The target is the chi subunit of DNA polymerase III from Pseudomonadota.

Target sequence: MTEIDFYSGGGDRLHTACRLVATAVRKGFKVMIYAPDMATVEQIDKLLWTFSATDFIPHCQTDDKLAEFTPVTLSDSGRNPPHDDVLLNLGPENPPFFSRFRRLIEIAGNTDEDTQAARKRYRFYQDRGYEIRHHRLGAV

Starting antibody Fv, numbered sequentially along each chain: VH: QVQLVQSGAEVKKPGASVKVSCKASGYDFTNFLIHWVRQAPGQGLEWMGYIYPGSGSTKYNEKFRGKATMTSDTSASTAYMELSSLRSDDTAVYYCARSTKFFPYLDYWGQGTTVTVSS VL: DIVMTQSPSTLSASVGDRVTITCKASQDIYSFVAWYQQKPGKAPKLLISDATNLESGVPSRFSGSGSGTEFTLTISSLQPDDFATYFCQQFNDDRVTFGQGTKLEIK

All structures and binding outcomes here are computed predictions, not measurements.

Heavy-chain K101 lies against target D112 and T115, forming a salt bridge with D112, and light-chain S31 hydrogen-bonds to target Q126. What happens with heavy-chain K101A plus light-chain S31L?

Predicted binding is far weaker than for the starting design, which remains the incumbent. The candidate cannot be placed reliably on the target. Losing the salt bridge or the hydrogen bond could be responsible, but the pair does not separate them.

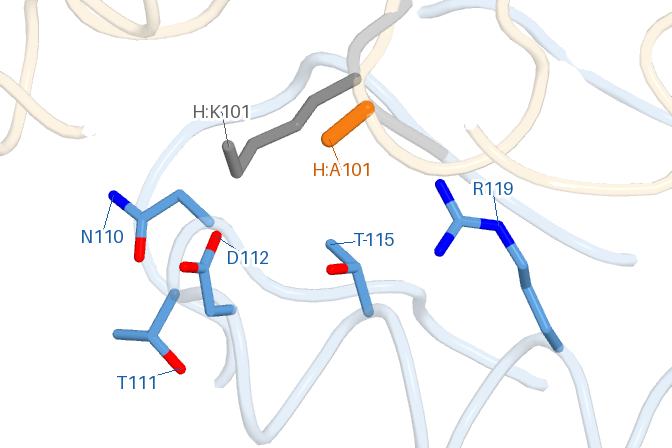
Heavy-chain K101A, with the old side chain in gray, the new one in orange, and target residues including D112 and T115 in blue. The close-ups each come from a single predicted structure, whose polar contacts are dashed; the text counts only contacts that most of the models share.

Light-chain N92 hydrogen-bonds through its backbone to target R119 and R123. How does N92Y fare?

Predicted affinity is about the same, and the incumbent stays. The tyrosine rests against R123, but the backbone bonds disappear, as does the bond from light-chain D50 to target Q126. Gains and losses may cancel.

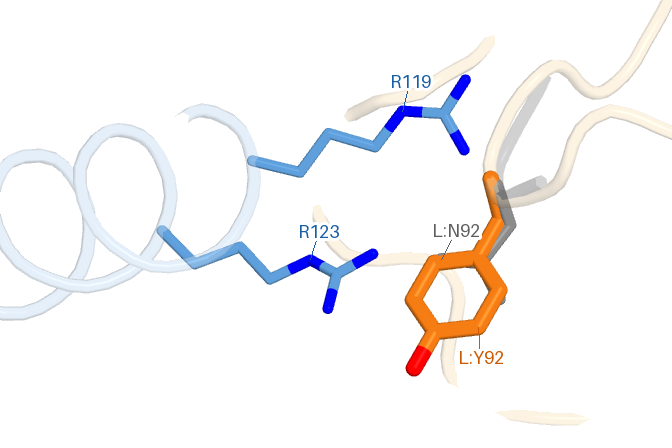
Light-chain N92Y beside target R119 and R123.

What if heavy-chain K101, the salt-bridge partner of target D112, is changed alone by K101E?

The candidate is predicted to bind far more weakly and is dropped. No dependable binding geometry emerges. Glutamate probably turns attraction to D112 into repulsion, and the lysine's importance would fit the K101A result too.

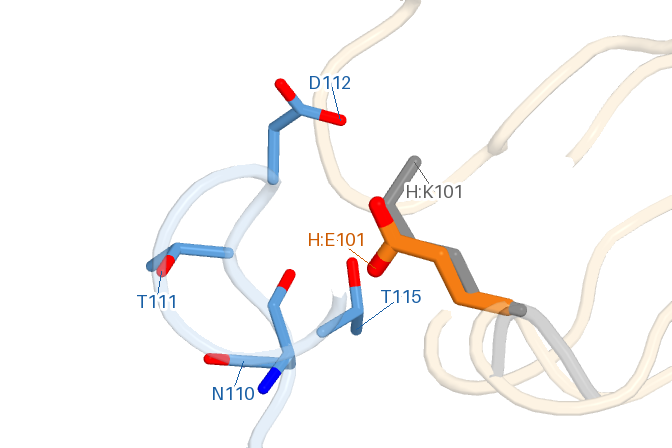
Heavy-chain K101E near target D112 and T115.

Heavy-chain Y27 grazes target G138 and A139, while heavy-chain N31 brushes target G9, G10 and G11. What do Y27L and N31E do together?

They come out far behind in the prediction, and neither is kept. The complex is too uncertain to interpret, and such faint original contacts do not explain so large a loss.

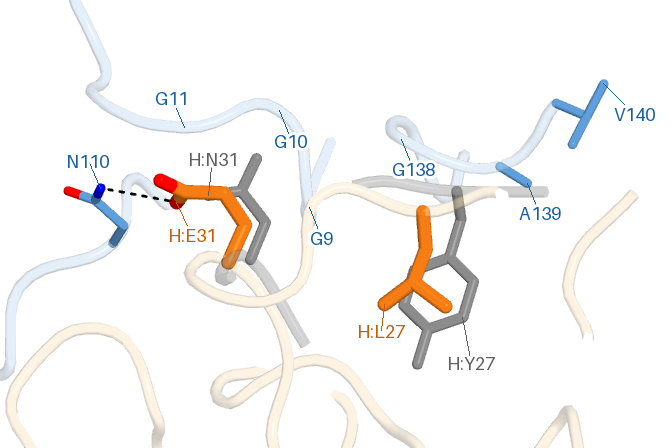
Heavy-chain Y27L and N31E with target G9 to G11 and G138 to V140.

Heavy-chain D28 makes only glancing contact with target G138. What follows from D28I?

Predicted binding is stronger, and this candidate becomes the incumbent. Isoleucine settles against G138, and their backbones form a hydrogen bond. Glycine leaves its backbone accessible, so a nonpolar side chain plausibly fits against it better than a charged one.

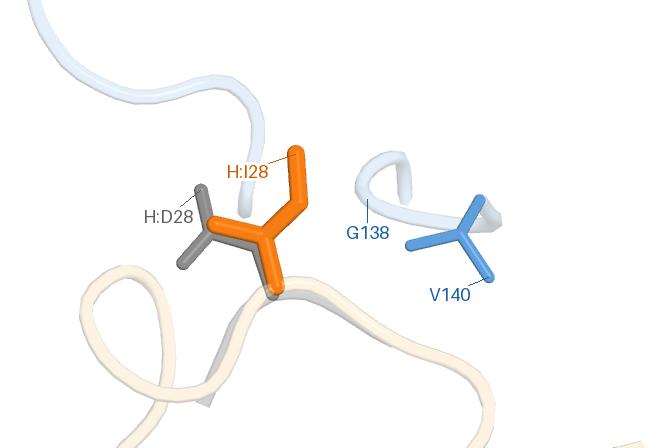
Heavy-chain D28I near target G138 and V140.

Heavy-chain I28 now sits against target G138, and light-chain N92 hydrogen-bonds to target R123. How does heavy-chain I28S with light-chain N92F compare?

It is predicted to bind worse, so the incumbent stands. Serine keeps the backbone bond to G138 but loses the packing. Phenylalanine leans on R123 and bonds through its backbone to target R119, while heavy-chain Y52 gains contact with target N110. Since an aromatic residue at light-chain 92 was tolerated earlier, losing isoleucine is the likelier cause, though it is not isolated.

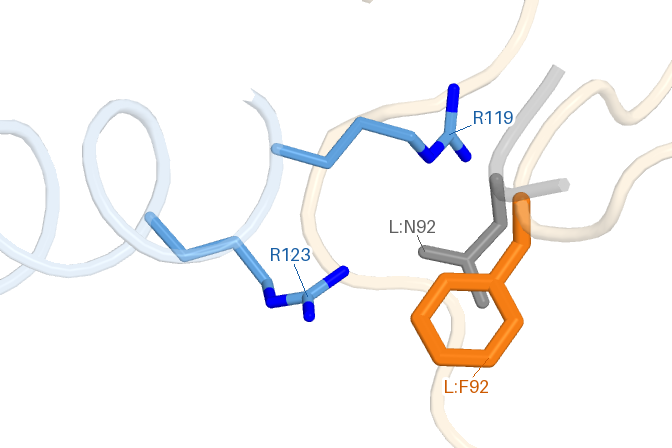
Light-chain N92F beside target R119 and R123.

Heavy-chain Y52 skims target N110, while heavy-chain Y105 contacts target H134 and R136, hydrogen-bonding to H134. What is the effect of Y52I plus Y105A?

Predicted binding is essentially unchanged, and neither mutation is adopted. Isoleucine makes no consistent contact, and alanine hardly reaches R136. Heavy-chain T100, K101 and F103 each lose some packing, while light-chain F32 gains contact with target R119. The contacts do not explain why these losses cost so little.

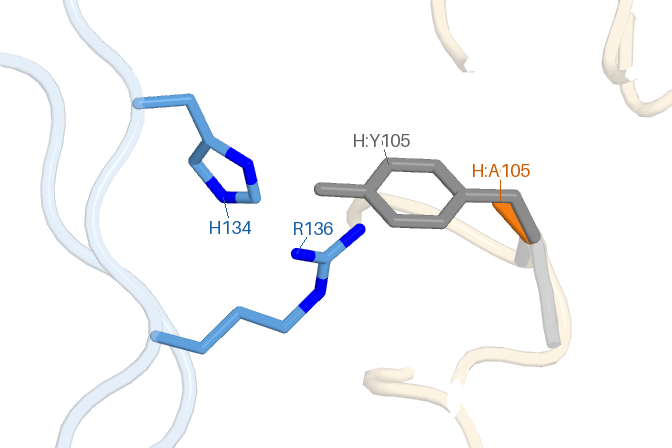
Heavy-chain Y105A beside target H134 and R136.

Heavy-chain Y52 still only just reaches target N110. What does Y52F do alone?

It comes out level in the prediction and is set aside. The ring packs against N110, but light-chain D50 loses its packing with target Y122. The tyrosine hydroxyl appears dispensable.

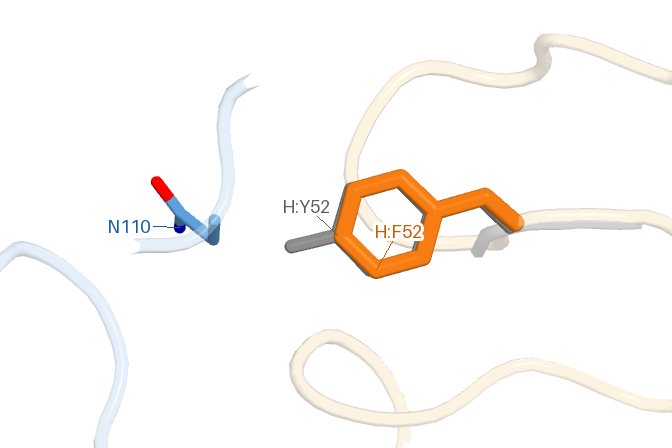
Heavy-chain Y52F next to target N110.

Light-chain Y30 rests on R123 in a target helix. How does Y30W perform?

Predicted affinity holds about steady, leaving the incumbent in place. Tryptophan keeps the R123 contact and hydrogen-bonds to target D127, while light-chain D50 again loses packing with target Y122. The new bond may do little more than replace one to water.

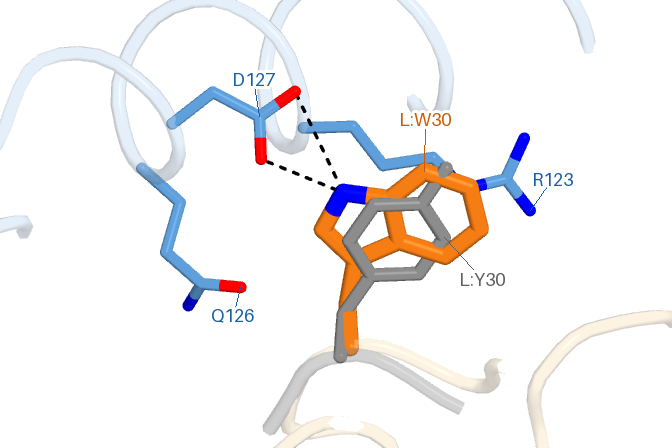
Light-chain Y30W with target R123, Q126 and D127.

Heavy-chain F102, in CDR-H3, nestles among target F6, S8, A108, A118, R119 and Y122, with a backbone bond to R119. What happens with F102H?

Predicted affinity decreases sharply, and phenylalanine stays. The candidate has no trustworthy modelled placement. This pocket between strands and helix probably favors a hydrophobic ring over the smaller, more polar histidine.

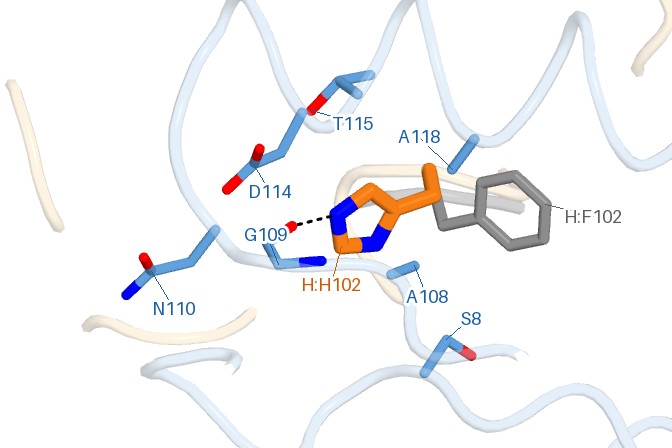
Heavy-chain F102H near target S8, A108, T115 and A118.

Light-chain F32 lies against target Y122 and R123. What does adding a hydroxyl through F32Y do?

The candidate is predicted to bind more tightly and becomes the incumbent, retaining heavy-chain D28I. Tyrosine keeps the Y122 contact but leaves R123, and light-chain N92 loses its bonds to R123. Meanwhile heavy-chain F102 gains contact with target H134, and heavy-chain F103 with target R119. The benefit may be indirect, through better seating of CDR-H3.

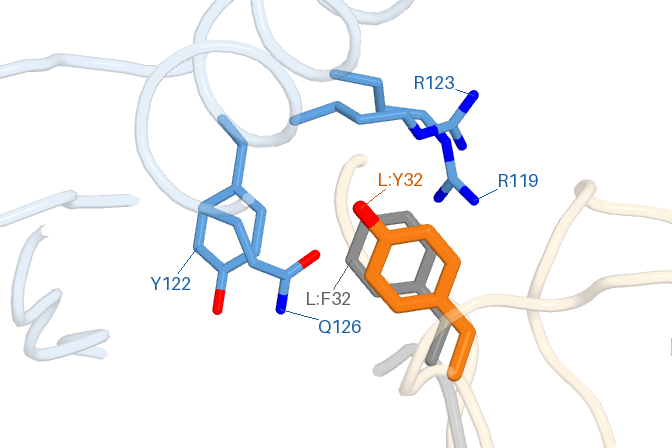
Light-chain F32Y with target R119, Y122, R123 and Q126.

Heavy-chain N31 now touches target G9 and hydrogen-bonds to its backbone. How does N31D fare?

It comes out behind in the prediction and is discarded. Aspartate contacts target G9 and G10 without the hydrogen bond, and light-chain Y32 loses contact with target Y122. A likely reason is that asparagine can donate a hydrogen bond to a backbone carbonyl, which neither aspartate nor the earlier glutamate can.

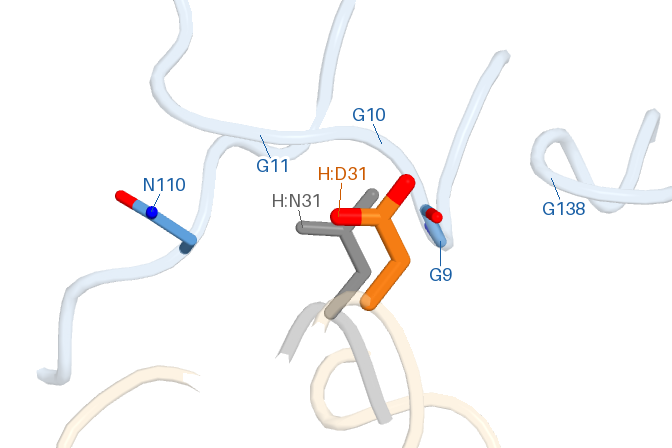
Heavy-chain N31D near target G9, G10, G11 and N110.

Heavy-chain F102 occupies its pocket and now also reaches target H134. What is the result of F102W?

Predicted binding is weaker, so the incumbent holds. Tryptophan keeps most pocket contacts, trades H134 for target T115 and hydrogen-bonds to target S8. Heavy-chain R98 also comes near the like-charged target R136. Together with F102H, this suggests that phenylalanine best matches the pocket's size and polarity.

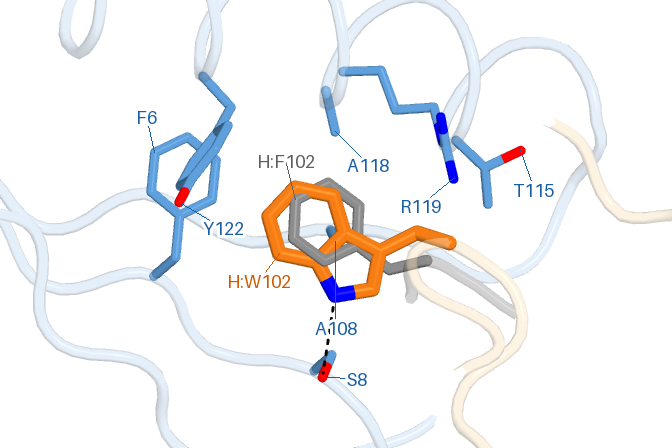
Heavy-chain F102W among target F6, S8, A108, R119 and Y122.

Light-chain N92 currently makes a backbone hydrogen bond to target R119. What does N92R change?

The candidate is predicted to bind worse and is not kept. The backbone bond survives, so the contacts offer no clear explanation. Added positive charge near target R119 and R123 may be unfavorable.

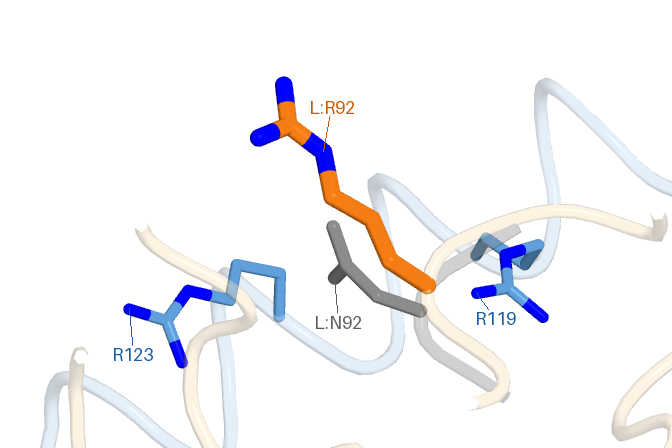
Light-chain N92R beside target R119 and R123.

Heavy-chain Y52 now touches and hydrogen-bonds to target N110, while heavy-chain F103 contacts target R119, Y122 and H134. What do Y52F and F103L do together?

Predicted affinity increases, and both enter the incumbent. F52 stays against N110, which now hydrogen-bonds to heavy-chain N31 instead. L103 keeps Y122 and H134 but releases R119, and heavy-chain T100 gains contact with H134. Heavy-chain I28 loses its backbone bond, and heavy-chain R98 approaches target R136. Since Y52F alone was neutral in an earlier incumbent, the smaller leucine may help the loop settle, though the gain could need both mutations.

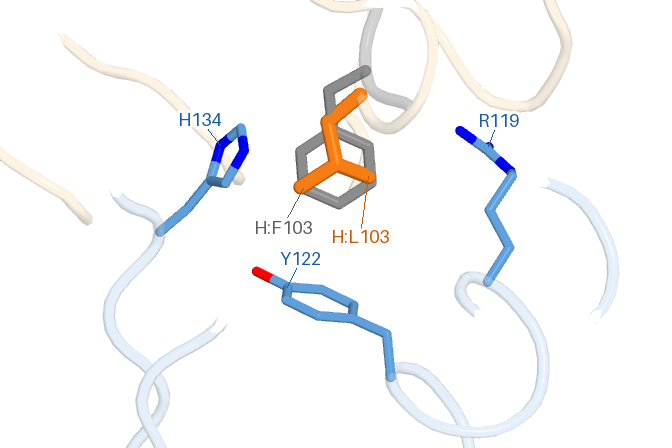
Heavy-chain F103L with target R119, Y122 and H134.

The best design overall carries heavy-chain D28I, Y52F and F103L with light-chain F32Y. It is predicted to bind far better than the start, with moderate confidence in the modelled interface.

Final sequence: VH: QVQLVQSGAEVKKPGASVKVSCKASGYIFTNFLIHWVRQAPGQGLEWMGYIFPGSGSTKYNEKFRGKATMTSDTSASTAYMELSSLRSDDTAVYYCARSTKFLPYLDYWGQGTTVTVSS VL: DIVMTQSPSTLSASVGDRVTITCKASQDIYSYVAWYQQKPGKAPKLLISDATNLESGVPSRFSGSGSGTEFTLTISSLQPDDFATYFCQQFNDDRVTFGQGTKLEIK

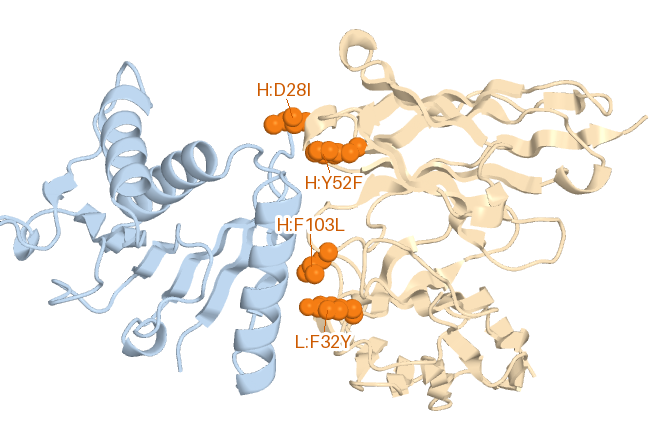
The final complex, with the target in pale blue, the binder in pale orange and side chains that differ from the start as orange spheres.

The predictions favor an interface centered on CDR-H3, with lysine at heavy-chain 101 facing target D112 and phenylalanine at heavy-chain 102 filling the pocket around target F6, A108 and Y122. Nearby, they favor nonpolar heavy-chain I28 against target G138, a hydrogen-bond donor at heavy-chain 31, heavy-chain L103 paired with F52, and light-chain Y32 against target Y122. Heavy-chain D107 and light-chain E55 form salt bridges with target R136, and light-chain D50 bonds to target Y122 and Q126, although these acidic positions were never varied.

Light-chain 30 and 92 each tolerate an aromatic replacement without predicted gain. The predictions argue against acids at heavy-chain 31 or 101, arginine at light-chain 92, and a more polar or bulkier ring at heavy-chain 102.